The binder covers a largely helical surface of the bacterial flagellar protein FlgN, where nonpolar side chains lie among charged and polar ones. It is a nanobody of 122 residues, numbered sequentially along the chain rather than by an antibody scheme. All structures and binding outcomes here are computed, not measured.

Target sequence: MPDSPTLLDLFAEDIGHANQLLQLVDEEFQALERRELPVLQQLLGAKQPLMQQLERNGRARAEILREAGVSLDREGLARYARERADGAELLARGDELGELLERCQQANLRNGRIIRANQASTGSLLNILRGQDAPSLYDSRGGTASSSRQRPLSQA

Starting binder: EVQLQASGGGFVQPGGSLRLSCAASGSTDSIGAVGWFRQAPGKEREFVSAINLLYGSSSYYADSVKGRFTISRDNSKNTVYLQMNSLRAEDTATYYCAPVSLGFFGYKPKYWGQGTQVTVSS

In silico complex, binder last:
């Protein structure tokens, strides 16, 4: 690619993407509490491109460190940063992104638990969330209805 | 802690197909994504494919398997599949599935379970 971003560029982009994702997941939390089904649909659509961008940029960061001959972890990032004028900034941005990604994960798992807790009371959430790719988690206890209509595993 | 079990390996001729299964044996509340990895004898374990379970239907593939492998999930069975088509001798490896998290280098496994052997030989 003639326009190869620097490691700092990738961190800066993804700090922005992760902050946006965290905001969407928090909005999803509020929409779940308020049962705002059309809002949940919009939020599903908005989250997917952010996740795709984060994954693509993560692979790009991995390629940069791999080409530099360092490990793909914080120790490797520290080695990459050691002889660079921007090394302190690289470490600070990397730590910031790592923290944001962990917060996104925890917030999303929180929302998943709320969705599962509400699934027994309304099927409308299941229809909206089919794009989130998590219905097996929502089927754990409510599997009595779904499993009783499905024969393969529940018959074993 | 959830246990992921890979299964479905076997012997197949070049050009053939296999479908691997990755099934959870416990609560999956802490799993946001599942990844497939493989390790050929004498080589490092490498990423094959991942599917996001919580962020829409996002699937990712290593370049070496794009167009030949398809990752999917059965929403009703708590199972992730890896459909492997047009298999080549270099696909011979032990295949592992693991819960993965999205880090700043892409998906990384949280732990390793037992693998399933795939052998592609004429």
């Amino acid at each position: 690619m003639p326009d190869s971003p620097t490691l700092l560029d990738l961190f800066a982009e993804d700090i922005g993407h992760a902050n946006q994702l965290l905001q969407l997941v928090d909005e999803e939390f509020q929409a779940l509490e308020r049962r705002e089904l059309p809002v949940l649909q919009q939020l599903l659509g908005a989250k997917q491109p952010l996740m795709q961008q984060l994954e693509r940029n993560g692979r790009a960061r991995a390629e940069i460190l791999r080409e530099a001959g360092v490990s793909l972890d914080r120790e490797g990032l520290a080695r990459y940063a050691r002889e660079r004028a921007d090394g302190a900034e690289l470490l600070a941005r990397g730590d910031e992104l790592g923290e944001l990604l962990e917060r996104c994960q925890q917030a999303n798992l929180r929302n998943g638990r709320i969705i599962r807790a509400n699934q027994a009371s309304t099927g409308s959430l299941l229809n909206i969330l089919r794009g989130q790719d998590a219905p097996s988690l929502y089927d754990s206890r409510g599997g009595t209805a779904s499993s009783s209509r499905q024969r393969p595993l529940s018959q074993a | 802690e959830v246990q992921l079990q890979a299964s479905g390996g076997g012997f197949v001729q070049p050009g053939g197909s296999l479908r691997l299964s990755c099934a959870a044996s416990g609560s999956t509340d802490s799993i946001g994504a599942v990844g497939w990895f493989r390790q050929a004898p004498g080589k490092e374990r490498e990423f094959v494919s991942a599917i996001n379970l919580l962020y829409g239907s996002s699937s990712y593939y290593a370049d070496s398997v794009k167009g030949r492998f398809t990752i999917s999930r059965d929403n009703s069975k708590n199972t992730v599949y890896l459909q492997m088509n047009s298999l080549r001798a270099e696909d011979t490896a032990t295949y592992y599935c693991a819960p993965v998290s999205l880090g700043f280098f892409g998906y990384k496994p949280k732990y390793w379970g037992q693998g399933t052997q795939v052998t592609v030989s004429s």

Initially, the binder's CDR3 loop sets Leu102, Phe104, Phe105 and Tyr107 against FlgN. In CDR2, Leu54 and Tyr55 meet target Asn108, while Asp29 in CDR1 forms a salt bridge with target Arg116. Each step mutates the running best binder, and only improvements are carried forward.

## Step 1

Tyrosine in place of both Asp29 and Asn52, with valine in place of Phe105, is likely a large setback. No reliable pose emerges. Phe105 had rested on target Arg61, Ala62, Leu65, Leu72 and Asp73, a patch valine may be too short to cover, although either tyrosine could also contribute.

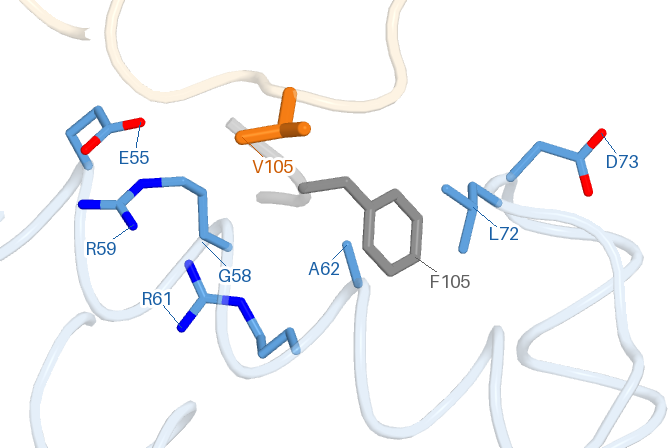
Valine (orange) in place of Phe105 (gray), overlaid on the earlier pose, with target Arg61, Ala62 and Leu72 (blue). In every panel, a dashed line is a polar contact in that particular model; some don't hold up in repeat predictions, and the text doesn't count them.

## Step 2

With asparagine in place of Ser30 and proline in place of Gly103, binding is predicted to stay about the same. Asn30 remains peripheral, while Pro103 gains packing against target Leu54 and Glu55. The pose shifts and binder Leu102 leaves Glu55 for other partners, suggesting an even trade.

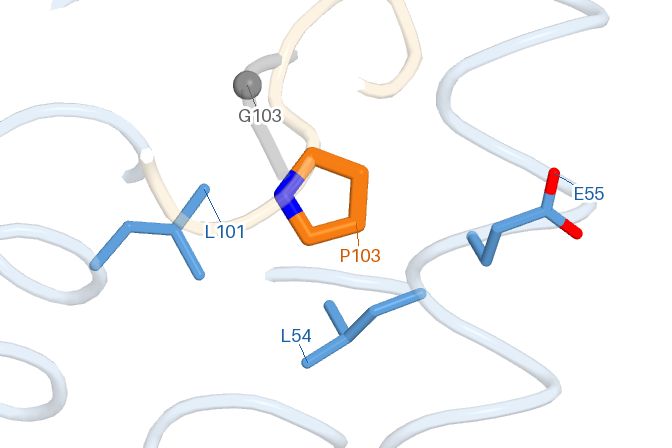
Proline in place of Gly103, with target Leu54, Glu55 and Leu101.

## Step 3

Glycine in place of Tyr55, tryptophan in place of Phe104 and phenylalanine in place of Tyr107 together boost predicted affinity. All three are kept.

Trp104 retains target Phe11, Leu97 and Arg61 as partners and adds Arg74, Leu77 and Gly94. Its ring NH can donate the new hydrogen bond to the Gly94 backbone, which phenylalanine cannot. Phe107 adds target Met51 to its Glu55 contact, while Gly55 exchanges packing on target Met51 and Asn108 for a backbone hydrogen bond to Lys47. The shifted pose also pairs framework Glu44 with target Arg66. No single mutation can be credited from this step.

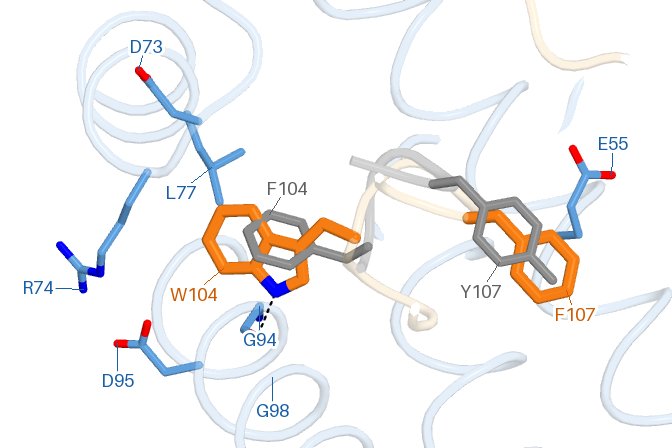
Tryptophan in place of Phe104 and phenylalanine in place of Tyr107, with target Glu55, Arg74, Leu77 and Gly94.

## Step 4

The variant with tyrosine in place of Gly56 and leucine in place of Phe105 is expected to bind about as well as the running best. Tyr56 gains target Leu44. Leu105 keeps target Arg61, Ala62 and Leu72 but loses Leu65 and Asp73, so a ring may not be essential here.

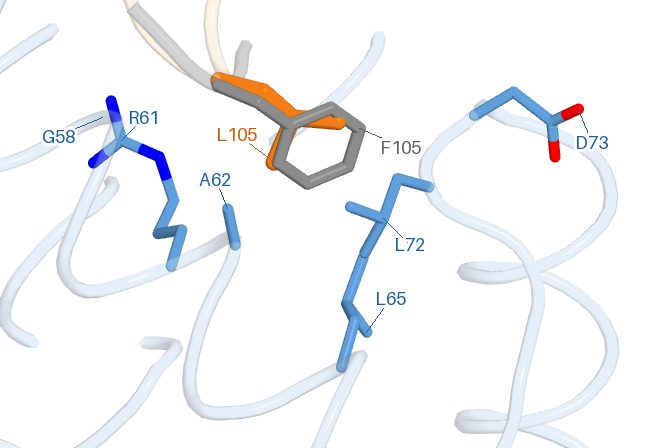
Leucine in place of Phe105, with target Arg61, Ala62 and Leu72.

## Step 5

Against the running best, alanine in place of Val100 is computed to be better, and it is kept. Neither side chain steadily touches FlgN, so direct contacts do not explain the gain. The smaller residue may let CDR3 settle differently: binder Phe107 gains a backbone hydrogen bond to target Glu55, and framework Asp63 a salt bridge to target Arg59, though CDR2 loses hydrogen bonds.

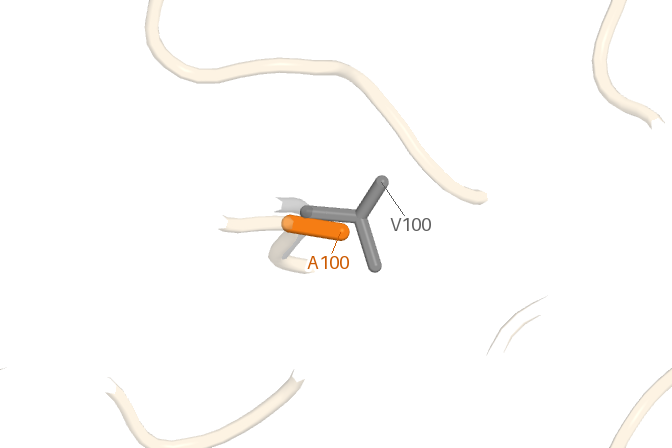
Alanine in place of Val100, with no target residue close enough to draw.

## Step 6

The variant with glutamate in place of Asp29 and aspartate in place of Phe105 is a far worse predicted binder than the running best. It cannot be placed with confidence. Glutamate preserves the charge at 29, so the likelier cause is a carboxylate facing target Leu65 and Leu72.

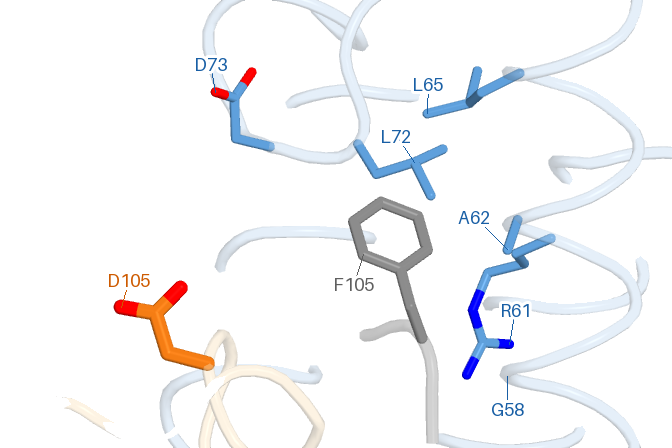
Aspartate in place of Phe105, overlaid on the earlier pose, with target Arg61, Leu65 and Leu72.

## Step 7

Serine in place of Asp29 is likely a wash. The salt bridge to target Arg116 disappears, and serine finds no steady partner. That ion pair apparently adds little, as is common where water competes for the charges.

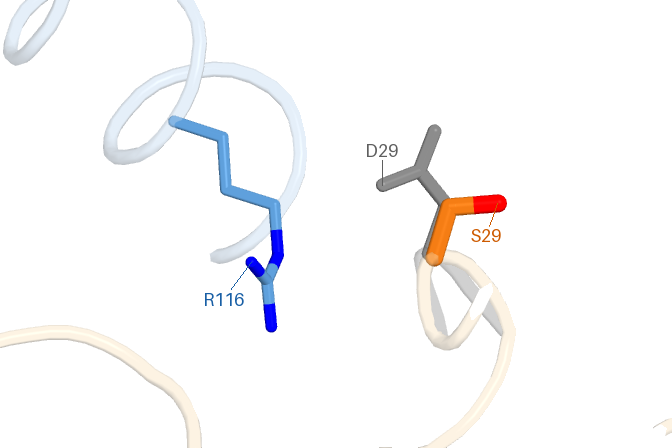
Serine in place of Asp29, with target Arg116.

## Step 8

If glutamine is introduced in place of Phe105 and aspartate in place of Gly106, predicted binding weakens sharply. The pose becomes uncertain. Glutamine brings a polar amide to a largely nonpolar patch, and aspartate may crowd or repel target Glu55, which Gly106 only grazed.

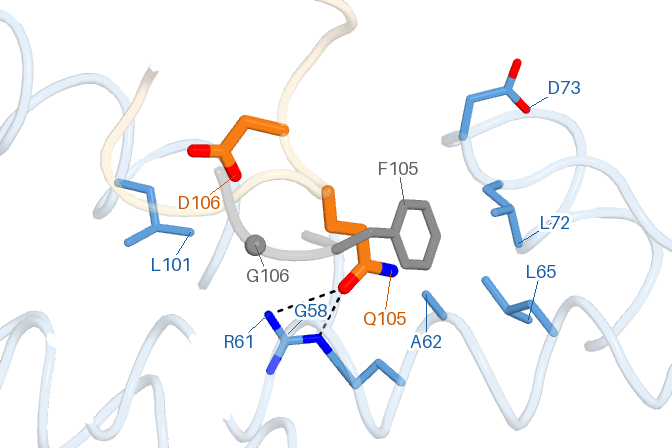
Glutamine in place of Phe105 and aspartate in place of Gly106, with target Gly58, Arg61 and Leu65.

## Step 9

Tyrosine in place of Ser58 and lysine in place of Phe107 severely compromise modelled affinity, leaving no dependable pose. Lysine could in principle pair with target Glu55, but probably cannot replace the ring's packing there and on Met51. Tyrosine may also be too bulky near target Gln48.

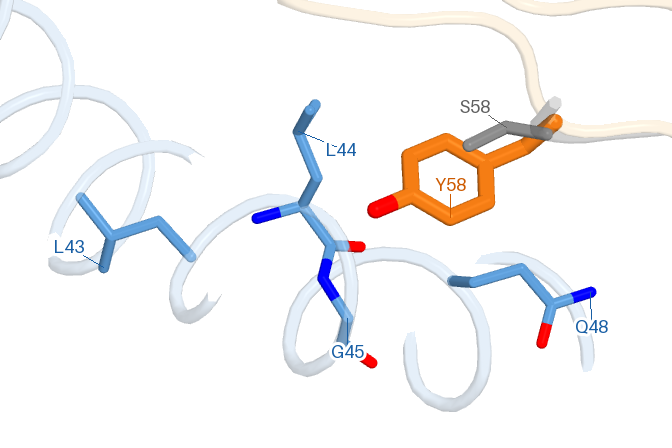
Tyrosine in place of Ser58, overlaid on the earlier pose, with target Leu44, Gly45 and Gln48.

## Step 10

With isoleucine in place of Ser27 and tyrosine in place of both Asp29 and Phe105, the variant is expected to bind far less tightly than the running best. Neither new CDR1 residue holds a contact. In a shifted pose, Tyr105 keeps only target Leu72, losing Arg61, Ala62 and Leu65, which suggests its hydroxyl fits poorly.

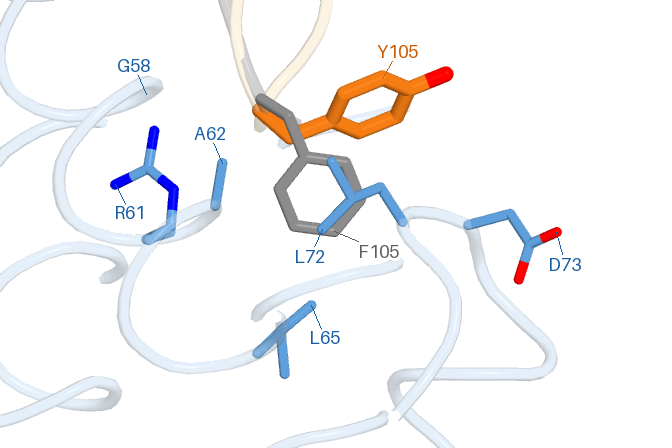
Tyrosine in place of Phe105, with target Arg61, Ala62, Leu65 and Leu72.

## Step 11

Compared with the running best, isoleucine in place of binder Leu54 plus leucine in place of Gly103 is computed to be far worse. No convincing pose remains. Branching at 54 could disturb packing on target Asn108 and Gly112, or leucine may lack room where glycine skimmed target Arg61 and Leu101.

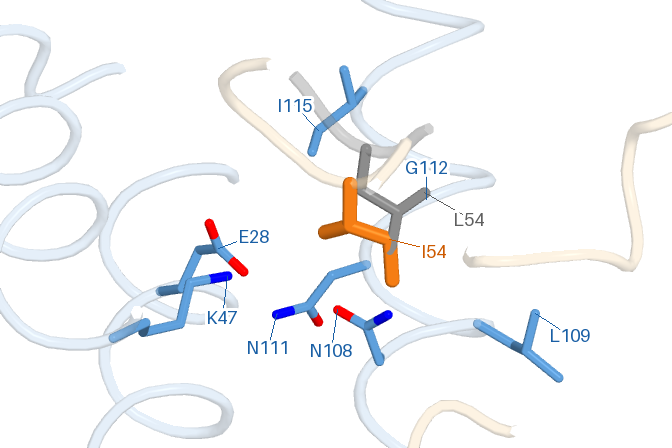
Isoleucine in place of binder Leu54, overlaid on the earlier pose, with target Asn108 and Gly112.

## Step 12

Glycine in place of Phe107 makes a far worse predicted binder than the running best. The backbone hydrogen bond to target Glu55 survives, but packing on Met51 and Glu55 vanishes and the pose shifts. This lone mutation isolates the residue's importance, which probably reflects both the ring's packing and a loop less flexible than glycine makes it.

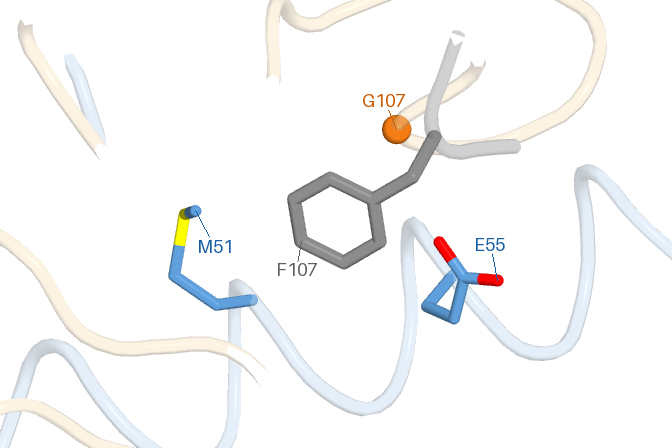
Glycine in place of Phe107, with target Met51 and Glu55.

## Step 13

Phenylalanine in place of Gly103, with alanine in place of Gly106, is likely a major setback. The binder has no trustworthy placement. Both glycines had only brushed FlgN, and they may provide clearance or backbone angles that seat the neighbouring aromatic residues.

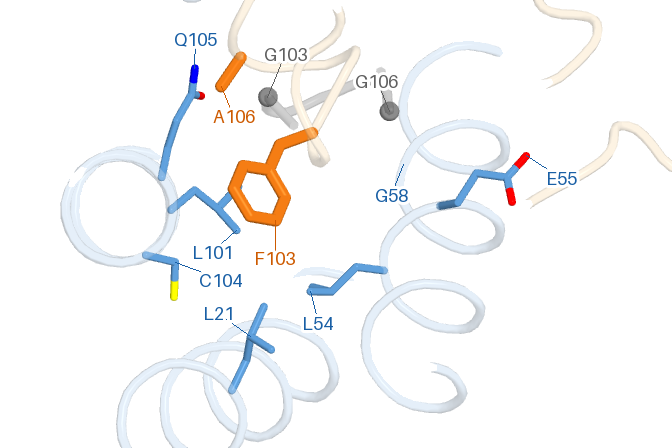
Phenylalanine in place of Gly103 and alanine in place of Gly106, with target Leu54, Gly58 and Leu101.

## Step 14

If the binder carries tyrosine in place of Ile31, serine in place of Leu102 and isoleucine in place of Phe105, binding is predicted to weaken greatly. No pose is well defined. Ile31 was marginal, but serine probably forfeits leucine's packing on target Met51, Leu54 and Glu55. Isoleucine, branched near the backbone like valine, may also suit 105 less than leucine does.

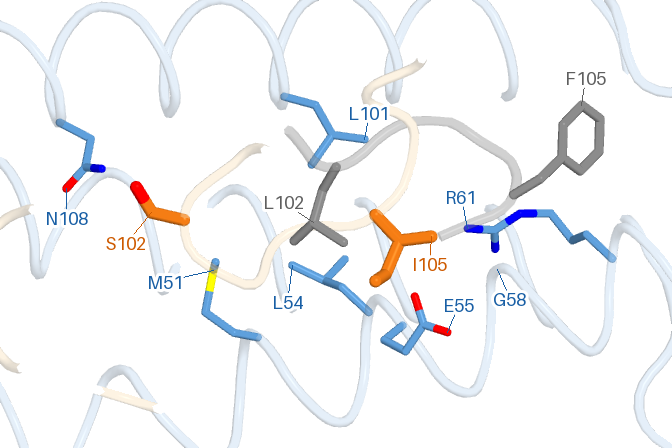
Isoleucine in place of Phe105 and serine in place of Leu102, overlaid on the earlier pose, with target Met51, Leu54 and Arg61.

## Step 15

Tyrosine in place of Ser59 leaves predicted affinity essentially unchanged. A glancing contact with target Gln48 becomes a hydrogen bond from the binder's backbone, but the ring itself finds no packing partner.

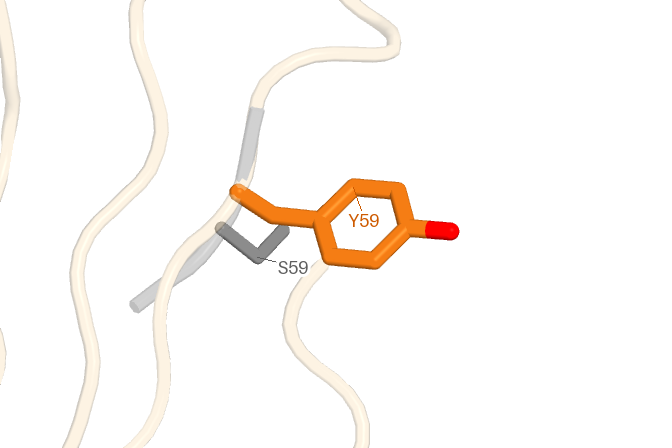
Tyrosine in place of Ser59, with no target residue near enough to draw.

## Step 16

The variant with phenylalanine in place of both Leu102 and Trp104 is expected to bind less tightly than the running best. Phe102 keeps leucine's partners and adds target Leu101. Phe104 loses target Asp73, Arg74, Leu77 and the hydrogen bond to Gly94, making it the more plausible cause.

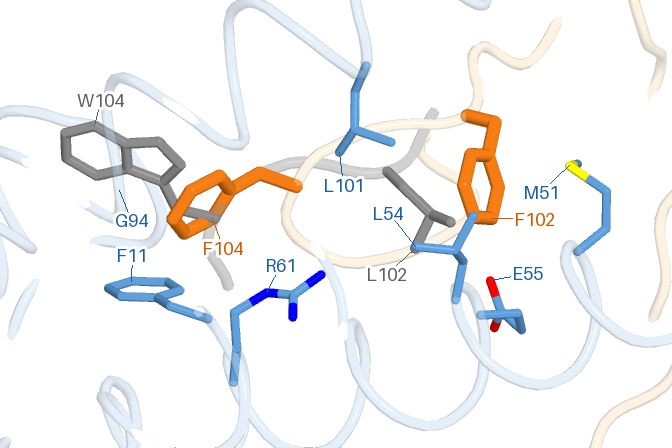
Phenylalanine in place of Leu102 and Trp104, with target Phe11, Met51, Gly94 and Leu101.

## Step 17

Relative to the running best, serine in place of Asp29 with glutamine in place of Trp104 is computed to be worse. Ser29 alone was neutral, which points to glutamine. In a shifted pose, it keeps the backbone hydrogen bond to target Arg61 and touches Leu97, but loses tryptophan's broad packing and its bond to Gly94.

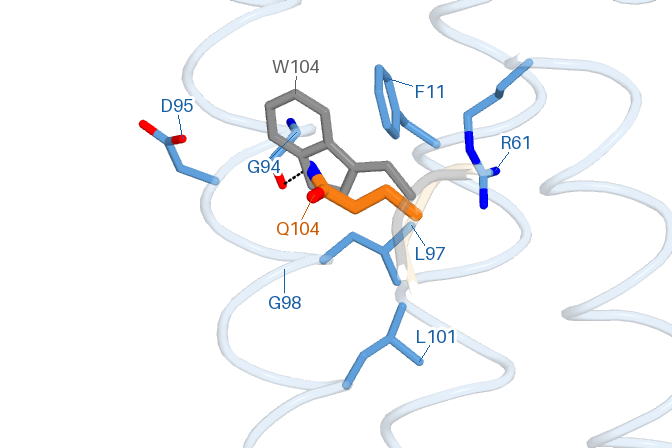
Glutamine in place of Trp104, with target Phe11, Arg61, Gly94 and Leu97.

## Step 18

The variant with serine in place of binder Leu54 and arginine in place of Ser101 is a better predicted binder than the running best, and both mutations are kept. Where Ser101 scarcely reached target Gln105, arginine lies against it and forms a salt bridge with Glu102. Ser54 keeps target Asn108 but releases Gly112, and in the shifted pose binder Asn52 hydrogen-bonds to Asn108. The new charge pair plausibly helps, though neither mutation is tested alone.

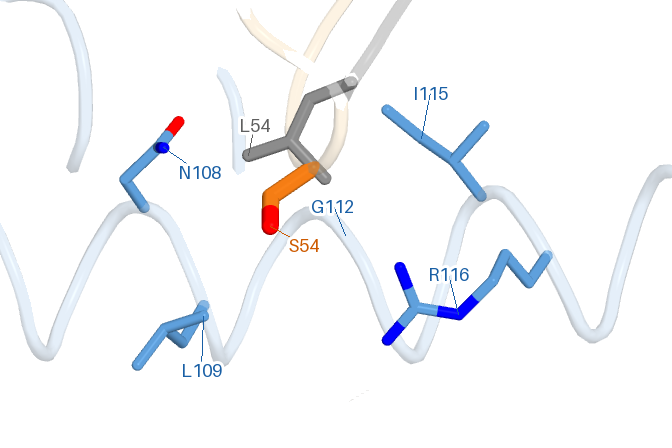
Serine in place of binder Leu54, with target Asn108, Leu109 and Gly112.

## The resulting design

The overall best carries Ser54, Gly55, Ala100, Arg101, Trp104 and Phe107. It has a confidently modelled interface and is predicted to bind far better than the start.

Final binder: EVQLQASGGGFVQPGGSLRLSCAASGSTDSIGAVGWFRQAPGKEREFVSAINLSGGSSSYYADSVKGRFTISRDNSKNTVYLQMNSLRAEDTATYYCAPARLGWFGFKPKYWGQGTQVTVSS

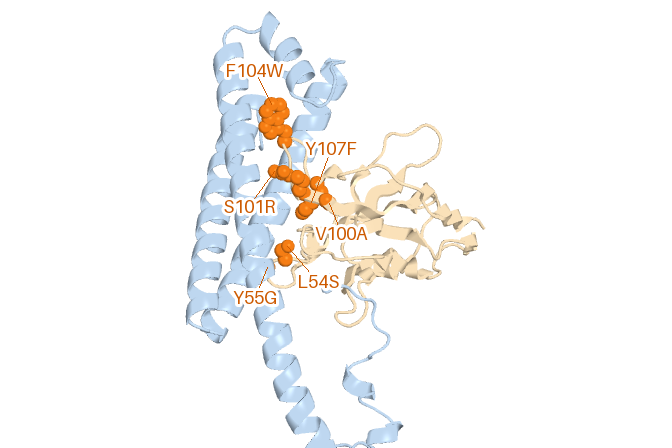
The whole complex, with FlgN pale blue, the binder pale orange and side chains that differ from the start as orange spheres.

The predictions favor an interface carried by nonpolar CDR3 side chains: tryptophan at 104 beside target Phe11, Leu77 and Gly94, and phenylalanine at 107 over target Met51 and Glu55. They also favor phenylalanine or perhaps leucine at 105 against target Ala62 and Leu72, and a hydrophobic residue such as leucine at 102. Alanine at 100 supports this core, as does arginine at 101 when combined with serine at 54, whereas the Asp29 salt bridge appears dispensable.

The clearest things to avoid are stripping the ring from 107 and shrinking 104. On the weaker evidence of combined mutations, the predictions also disfavor polar, charged or beta-branched residues at 105, tyrosine included, bulky residues at 103, where proline is tolerated, and replacing Gly106.